Mutating a nanobody against a DUF1062 domain-containing protein

The starting design is a nanobody set against a DUF1062 domain-containing protein from the Terrabacteria group.

Target sequence: MAFANPKNSIRRCKLSYTNRDENSNTPNESFKVIRKCSVCGKKSIFVNSNKFRVNANGNRIDIWLIYQCRKCKHTYNLTIYERLKKDTLSLELYTSFMENDETLAREYGTDKSIFVKNKAVIDMSSKGGR

Starting nanobody: QVQLVESGGGLVQPGGSLRLSCAASGFTLRYRHNYWVRQAPGKGPEWLSHMGLNPSDIKYTDSVKGRFTISRDNAKNTLYLQMNSLKPDDTAVYYCVARRVLRPSLEYWGQGTQVTVSS

Folding the sequences together gives this model.
Amino acid sequence: MAFANPKNSIRRCKLSYTNRDENSNTPNESFKVIRKCSVCGKKSIFVNSNKFRVNANGNRIDIWLIYQCRKCKHTYNLTIYERLKKDTLSLELYTSFMENDETLAREYGTDKSIFVKNKAVIDMSSKGGR
Amino acid sequence: QVQLVESGGGLVQPGGSLRLSCAASGFTLRYRHNYWVRQAPGKGPEWLSHMGLNPSDIKYTDSVKGRFTISRDNAKNTLYLQMNSLKPDDTAVYYCVARRVLRPSLEYWGQGTQVTVSS
Repeated sequence: MAFANPKNSIRRCKLSYTNRDENSNTPNESFKVIRKCSVCGKKSIFVNSNKFRVNANGNRIDIWLIYQCRKCKHTYNLTIYERLKKDTLSLELYTSFMENDETLAREYGTDKSIFVKNKAVIDMSSKGGR
Repeated sequence: QVQLVESGGGLVQPGGSLRLSCAASGFTLRYRHNYWVRQAPGKGPEWLSHMGLNPSDIKYTDSVKGRFTISRDNAKNTLYLQMNSLKPDDTAVYYCVARRVLRPSLEYWGQGTQVTVSS
């Protein structure tokens, strides 16, 4: 019962040249997150620390992007990968996570999908600029 | 600006070859899954090839396996599709797609490049 023939089987695609990807119109700055900070005891703004947490256990890797309360630096970790097979990443990309590559961390912080995955509330006050 | 620009399409005879290029700007291709997709007139999109986060993780749909080769030059931030043994059925607009691992994913699409295979 192994899947011997996995297919790229996206049968329904409504994609057009119109902007269905919100990243093309967003600022180059990482999104901020609104959540209750357990240390401050109140709703606070969390910002992208540009750091990852990487946990390797056997052949599986967990990776988080670390967000921090702007006031007290308490952390809120956004899951990027859970139980990812180690060889899914090139050595170069794995090293980039381990070394907190700033471009990589910032690119994740501008990607709304990571916030949806984590059920994080984006601070919309910076949307659309001034 | 985030942009993908395909090039290298054109008119080619059956049995011929073409190499498509997809130059990315404003983001890094190796941080995302990369795909080639084609759409013939009046048909739905067909996802042809996939390069994962590990560039050795490469998949092809059956209709192009053995004839098409996906590759990437990270220094140029450019994705390629080498197309050999082209057939009239390969006539389509070809797009590159860059996609994050997460769902719902943000997808960047190029404008497409026309490939026409006819005698």

Residues are numbered sequentially along each chain, not by an antibody scheme. The nanobody's CDR1 lies against target residues E92, L93, T103, L104 and E107, while CDR2 meets Y81 and the stretch from D87 to S90. CDR3 reaches D111 and the helix bearing S113, I114 and K117, and the framework touches I10, C13, L15 and Y17.

All structures and binding effects here are computed predictions, not measurements. Each candidate carries mutations in the nanobody and is compared with the parent sequence, the best design up to that point.

Candidate 1. What does R32->Y/L53->I do? R32 in CDR1 has no steady target contact, while L53 in CDR2 packs against the target's Y81, L89 and L93. Result: The pair is predicted to impair binding and is dropped. No reliable pose emerges, and the two effects cannot be separated.

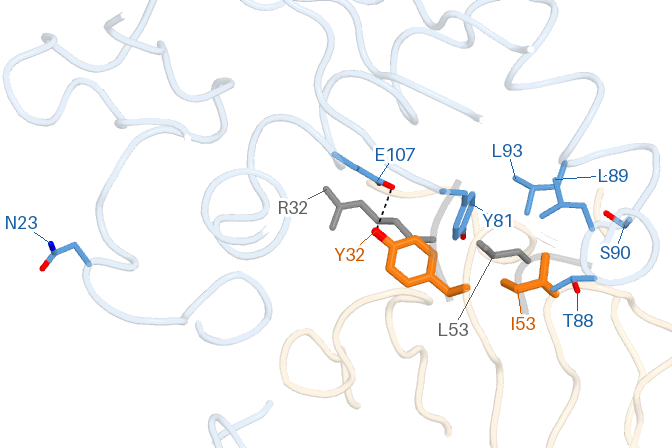
R32->Y/L53->I near target Y81, L89, L93 and E107, with old side chains gray, new ones orange and target residues blue. The close-ups each come from a single predicted structure, whose polar contacts are dashed; the text goes by what most predictions agree on, which may be fewer bonds.

Candidate 2. How does R30->E/G52->S fare? R30 in CDR1 forms a salt bridge with target E92, and G52 in CDR2 has no consistent partner. Result: Predicted binding is reduced, so the parent sequence stays. The pose is uncertain, but a glutamate facing E92 would plausibly turn attraction into repulsion; the serine may also contribute.

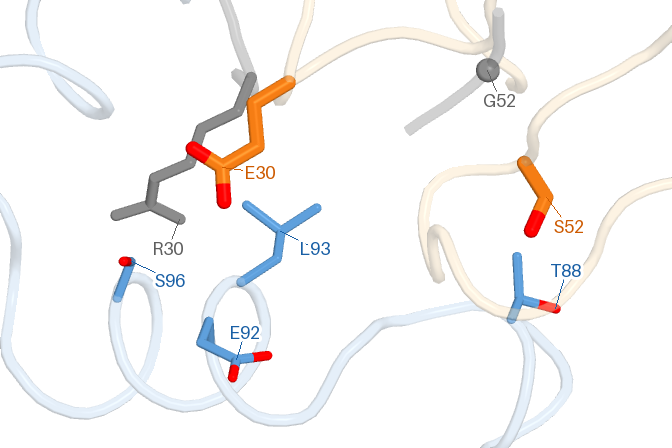
R30->E/G52->S with target T88, E92, L93 and S96.

Candidate 3. What follows from Y31->V? This CDR1 tyrosine rests on the target's L93, T103, L104 and E107 and hydrogen-bonds to D101. Result: The mutation is predicted to be damaging and is not kept. The nanobody cannot be placed with confidence; valine is probably too small to cover the same patch.

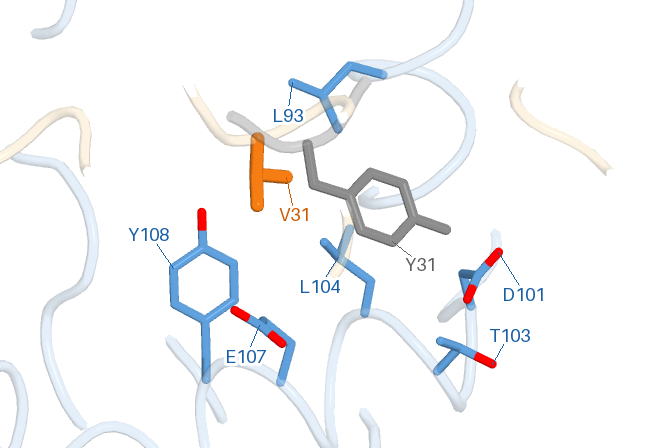
Y31->V among target L93, D101, T103, L104 and E107.

Candidate 4. What about P55->Q/E107->R? P55 in CDR2 only grazes target S90, and the nanobody's E107, in CDR3, has no steady contact. Result: Predicted affinity decreases, and both mutations are discarded. There is no dependable pose, and the old contacts do not explain the loss.

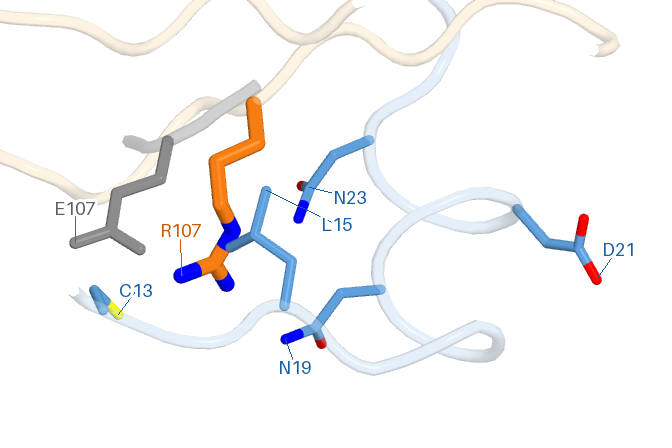
The nanobody's E107->R near target C13, L15, N19, D21 and N23.

Candidate 5. What happens with Y31->F/L102->I? Y31 occupies the patch around target L93 and L104 and bonds to D101, while L102 in CDR3 lies against target S113, I114 and K117. Result: The pair is predicted to improve binding and enters the parent sequence. The pose shifts, and F31 retains the ring's packing without the hydrogen bond, which therefore seems dispensable. I102 has no steady contact in this model, and the nanobody's V101 leaves target Y81. Neither mutation can be credited alone.

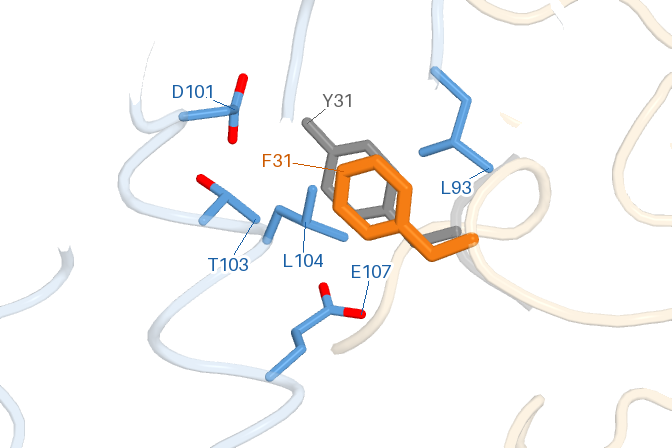
Y31->F beside target L93, D101, T103, L104 and E107.

Candidate 6. How does R99->M affect the complex? R99 in CDR3 just brushes target I10. Result: The modelled interface improves, and M99 is carried forward. The methionine makes no lasting contact, but the pose moves: L53 gains target T88 and P104 gains target V116, while R100 loses its packing against D111. The benefit therefore appears indirect.

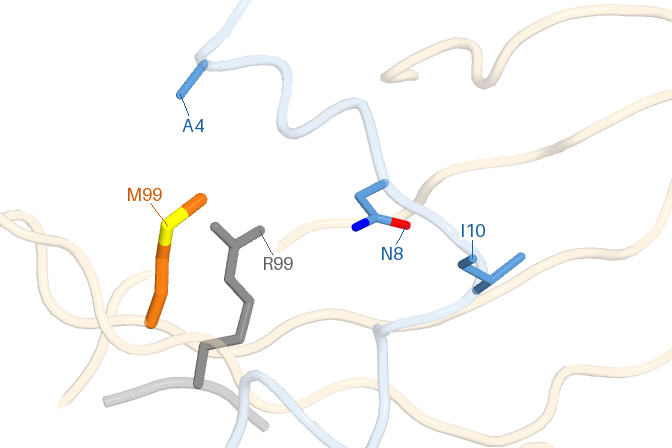
R99->M near target A4, N8 and I10.

Candidate 7. What comes of T28->N? T28 in CDR1 hydrogen-bonds to target E107 through both backbone and side chain. Result: Predicted affinity decreases sharply, and threonine stays. No trustworthy pose is found. Asparagine can also donate hydrogen bonds, so the length and geometry of threonine may be what suits this glutamate.

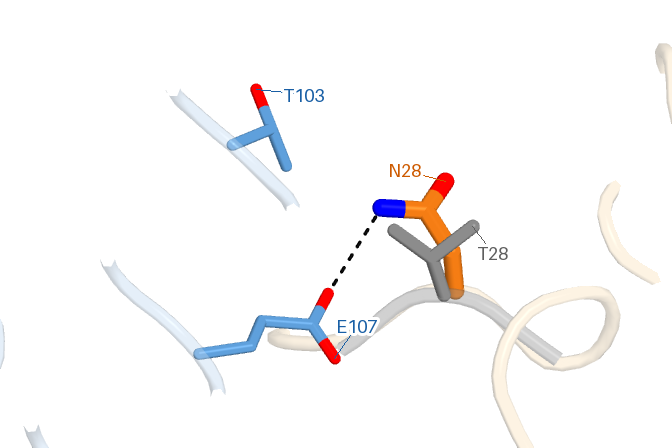
T28->N next to target T103 and E107.

Candidate 8. What is the effect of P55->V/I102->M? P55 skims target S90, and I102 now sits against target I114 and K117. Result: The combination is predicted to be very damaging and is rejected. Its pose is unreliable. Losing proline's rigidity or isoleucine's branched shape could each be responsible.

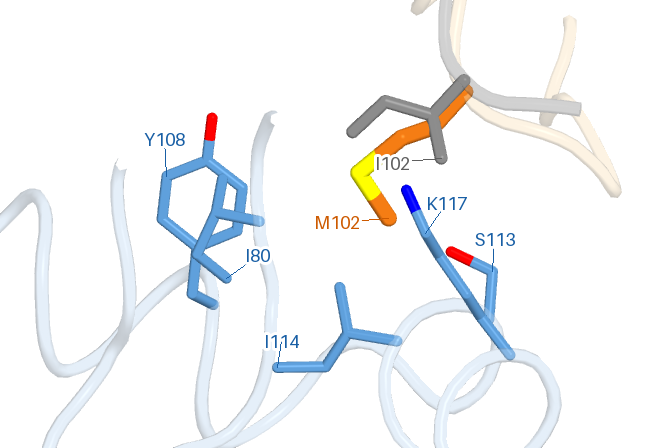
I102->M with target I80, Y108, S113, I114 and K117.

Candidate 9. How does G26->N turn out? G26 in CDR1 makes only glancing contact with the target's N28. Result: Predicted binding is improved, and N26 joins the parent sequence. The asparagine holds no steady contact, but the pose shifts and the nanobody's R32 gains a salt bridge to target E107. Replacing a flexible glycine may help position the loop.

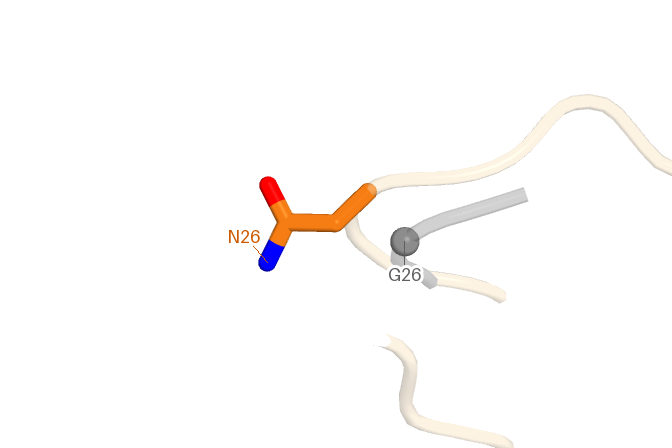
G26->N, with no target residue close enough to be drawn.

Candidate 10. What does I102->Y bring? In the current parent sequence, I102 leans on target K117. Result: Tyrosine is predicted to impair binding severely and is set aside. With no convincing pose, one can only infer that a large ring fits poorly beside this helix.

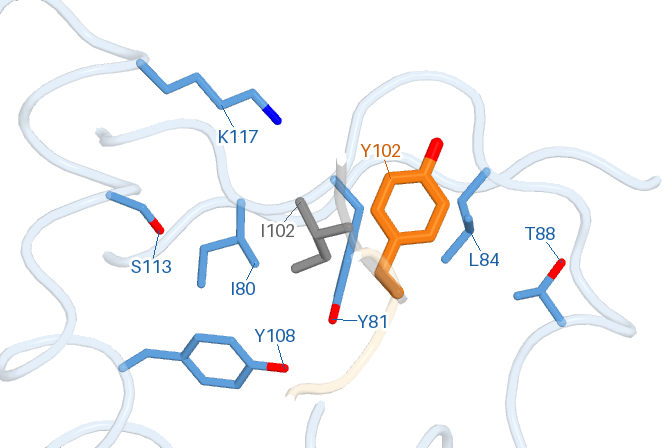
I102->Y near target I80, Y81, Y108, S113 and K117.

Candidate 11. What happens with F31->Q? F31 covers the target's L93, T103, L104 and E107. Result: Predicted binding is greatly reduced, so phenylalanine remains. The placement is doubtful, but a flexible polar amide is likely a poor substitute for a ring against two leucines.

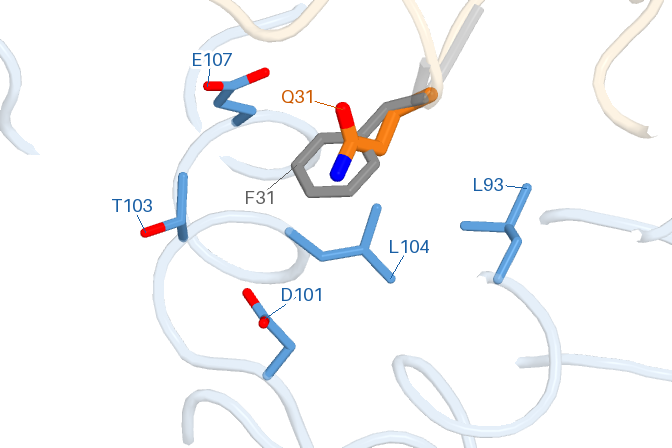
F31->Q, laid onto the parent's pose, with target L93, T103, L104 and E107.

Candidate 12. How does R30->M/S105->G fare? R30 packs against target E92 and pairs with its charge, while S105 in CDR3 has no regular partner. Result: Predicted affinity decreases steeply, and neither mutation is kept. The pose is unresolved. Methionine cannot form the salt bridge and glycine may loosen CDR3, so either could contribute.

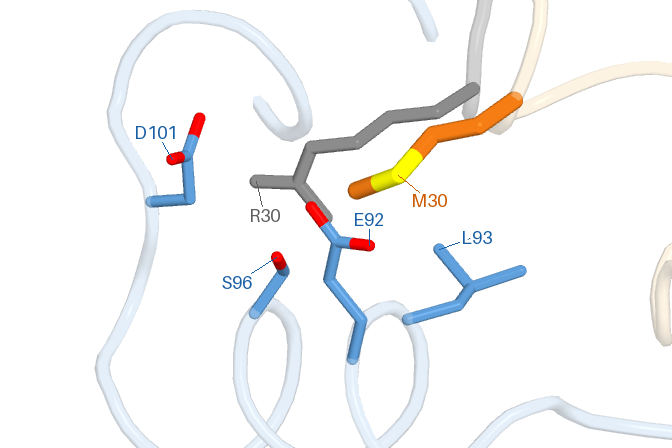
R30->M near target E92, L93, S96 and D101.

Candidate 13. What about F31->L? The ring again starts against target L93, T103, L104 and E107. Result: Leucine is predicted to be strongly damaging, leaving the parent sequence as it is. No firm pose is obtained. Taken with valine and glutamine, this suggests that the patch needs a flat aromatic ring, and that hydrophobicity alone is insufficient.

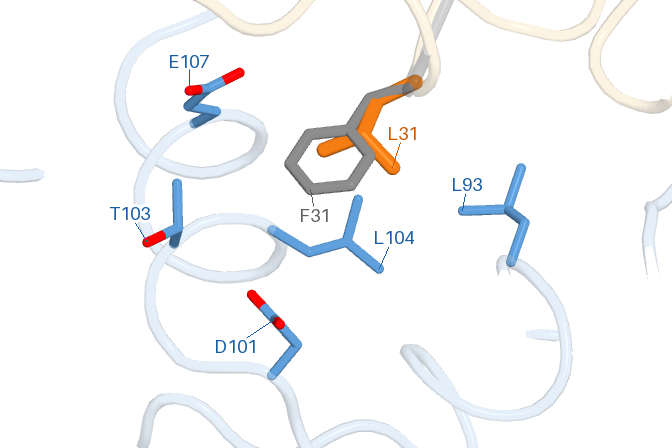
F31->L, laid onto the parent's pose, with target L93, T103, L104 and E107.

Candidate 14. What does L53->I do by itself? L53 nestles against the target's T88, L89 and L93. Result: The mutation is predicted to impair binding heavily and is dropped. The pose cannot be trusted. Isoleucine matches leucine in size but branches nearer the backbone, so shape probably matters here.

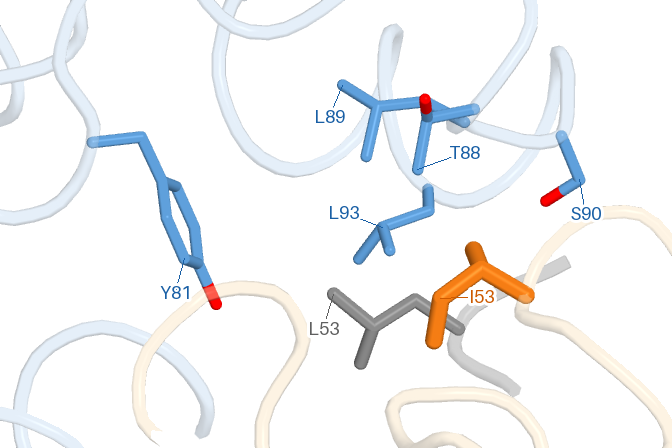
L53->I with target Y81, T88, L89, S90 and L93.

Candidate 15. What follows from H50->M/R100->F? H50 in CDR2 has no steady contact, while R100 in CDR3 packs against target Y108 and forms a salt bridge with D111. Result: The modelled interface improves greatly, and both mutations are adopted. In a shifted pose, M50 and framework W47 meet target F3, and F100 lies against the target's E107, Y108 and D111. I102 also gains target I80 and Y108. Added nonpolar packing seems to outweigh the lost salt bridge, though each mutation's share is unknown.

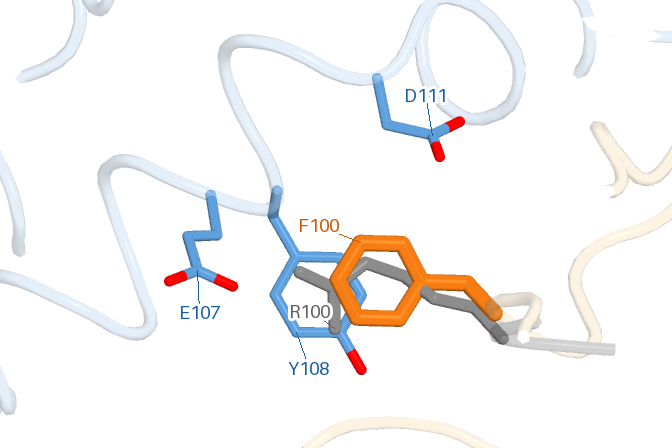
R100->F against target E107, Y108 and D111.

Candidate 16. What comes of R30->K/L53->I? R30 both packs against target E92 and forms a salt bridge with it, and L53 touches target T88, L89 and L93. Result: Predicted binding is reduced, and the pair is not kept. K30 preserves the salt bridge but loses the packing, while I53 keeps leucine's partners. Isoleucine was unfavorable alone on an earlier parent, so lysine need not be the cause.

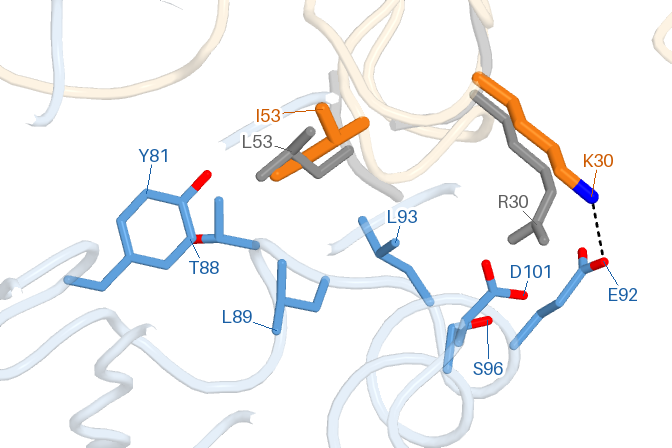
R30->K/L53->I with target T88, L89, E92 and L93.

Candidate 17. How does I102->F turn out? I102 now contacts the target's I80, Y108, S113, I114 and K117. Result: The modelled interface deteriorates, so isoleucine stays. F102 touches target I80, Y81 and Y108 but gives up S113, I114 and K117. V101 regains target Y81, while F100 loses target E107. As with tyrosine, a ring seems ill suited to the space beside the helix.

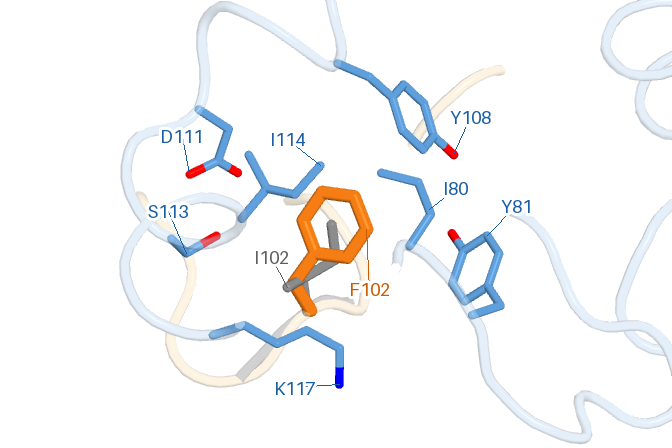
I102->F among target I80, Y81, Y108, S113, I114 and K117.

Candidate 18. What is the effect of N54->M/E107->W? N54 in CDR2 hydrogen-bonds to the backbone of target D87 and T88 and packs against L89 and S90. The nanobody's E107 now hydrogen-bonds to target S9 and the C13 backbone and forms a salt bridge with R12. Result: The pair is predicted to be highly damaging and is rejected. No credible pose remains. Both mutations remove polar side chains with specific partners, and either may account for the loss.

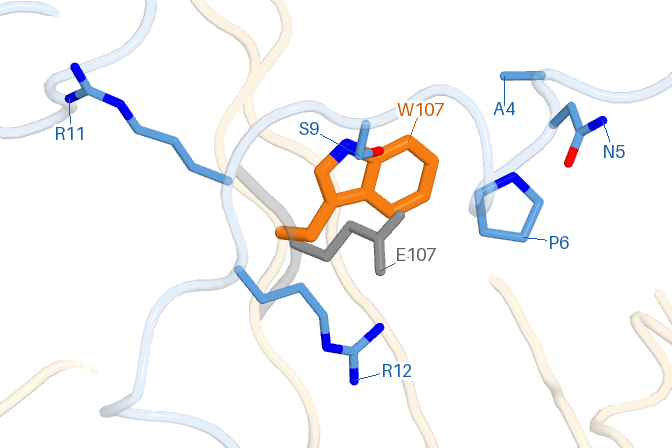
The nanobody's E107->W, laid onto the parent's pose, near target P6, S9, R11 and R12.

The best design is candidate 15, carrying G26->N/Y31->F/H50->M/R99->M/R100->F/L102->I. Its predicted binding is greatly improved over the start, and its interface is modelled with confidence.

Final nanobody: QVQLVESGGGLVQPGGSLRLSCAASNFTLRFRHNYWVRQAPGKGPEWLSMMGLNPSDIKYTDSVKGRFTISRDNAKNTLYLQMNSLKPDDTAVYYCVAMFVIRPSLEYWGQGTQVTVSS

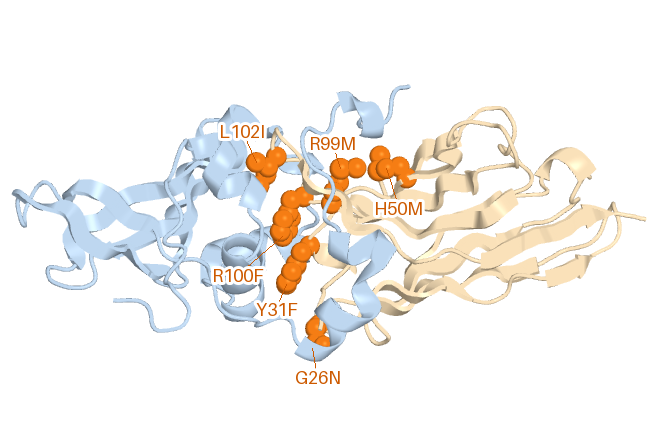
The whole final complex, with the target pale blue, the nanobody pale orange and side chains that differ from the start as orange spheres.

What does this target want from a binder? In CDR1, the predictions favor an aromatic ring at position 31 against target L93 and L104, threonine at 28 bonding to target E107, and arginines at 30 and 32 facing target E92 and E107. In CDR2, they favor leucine at 53 against target T88, L89 and L93, with N54 bonding to the neighboring target backbone. M50, together with Y35, W47 and K59, packs against target F3.

In CDR3, the favored design places F100 against target Y108, the compact I102 between target I80 and the helix bearing I114, and its own E107 opposite target R12. N26 and M99 appear to help indirectly, through the pose.

The predictions disfavor valine, leucine or glutamine at 31, asparagine at 28, isoleucine at 53 and aromatic rings at 102. They also argue against replacing R30, N54, P55 or the nanobody's E107, though that evidence comes only from paired mutations.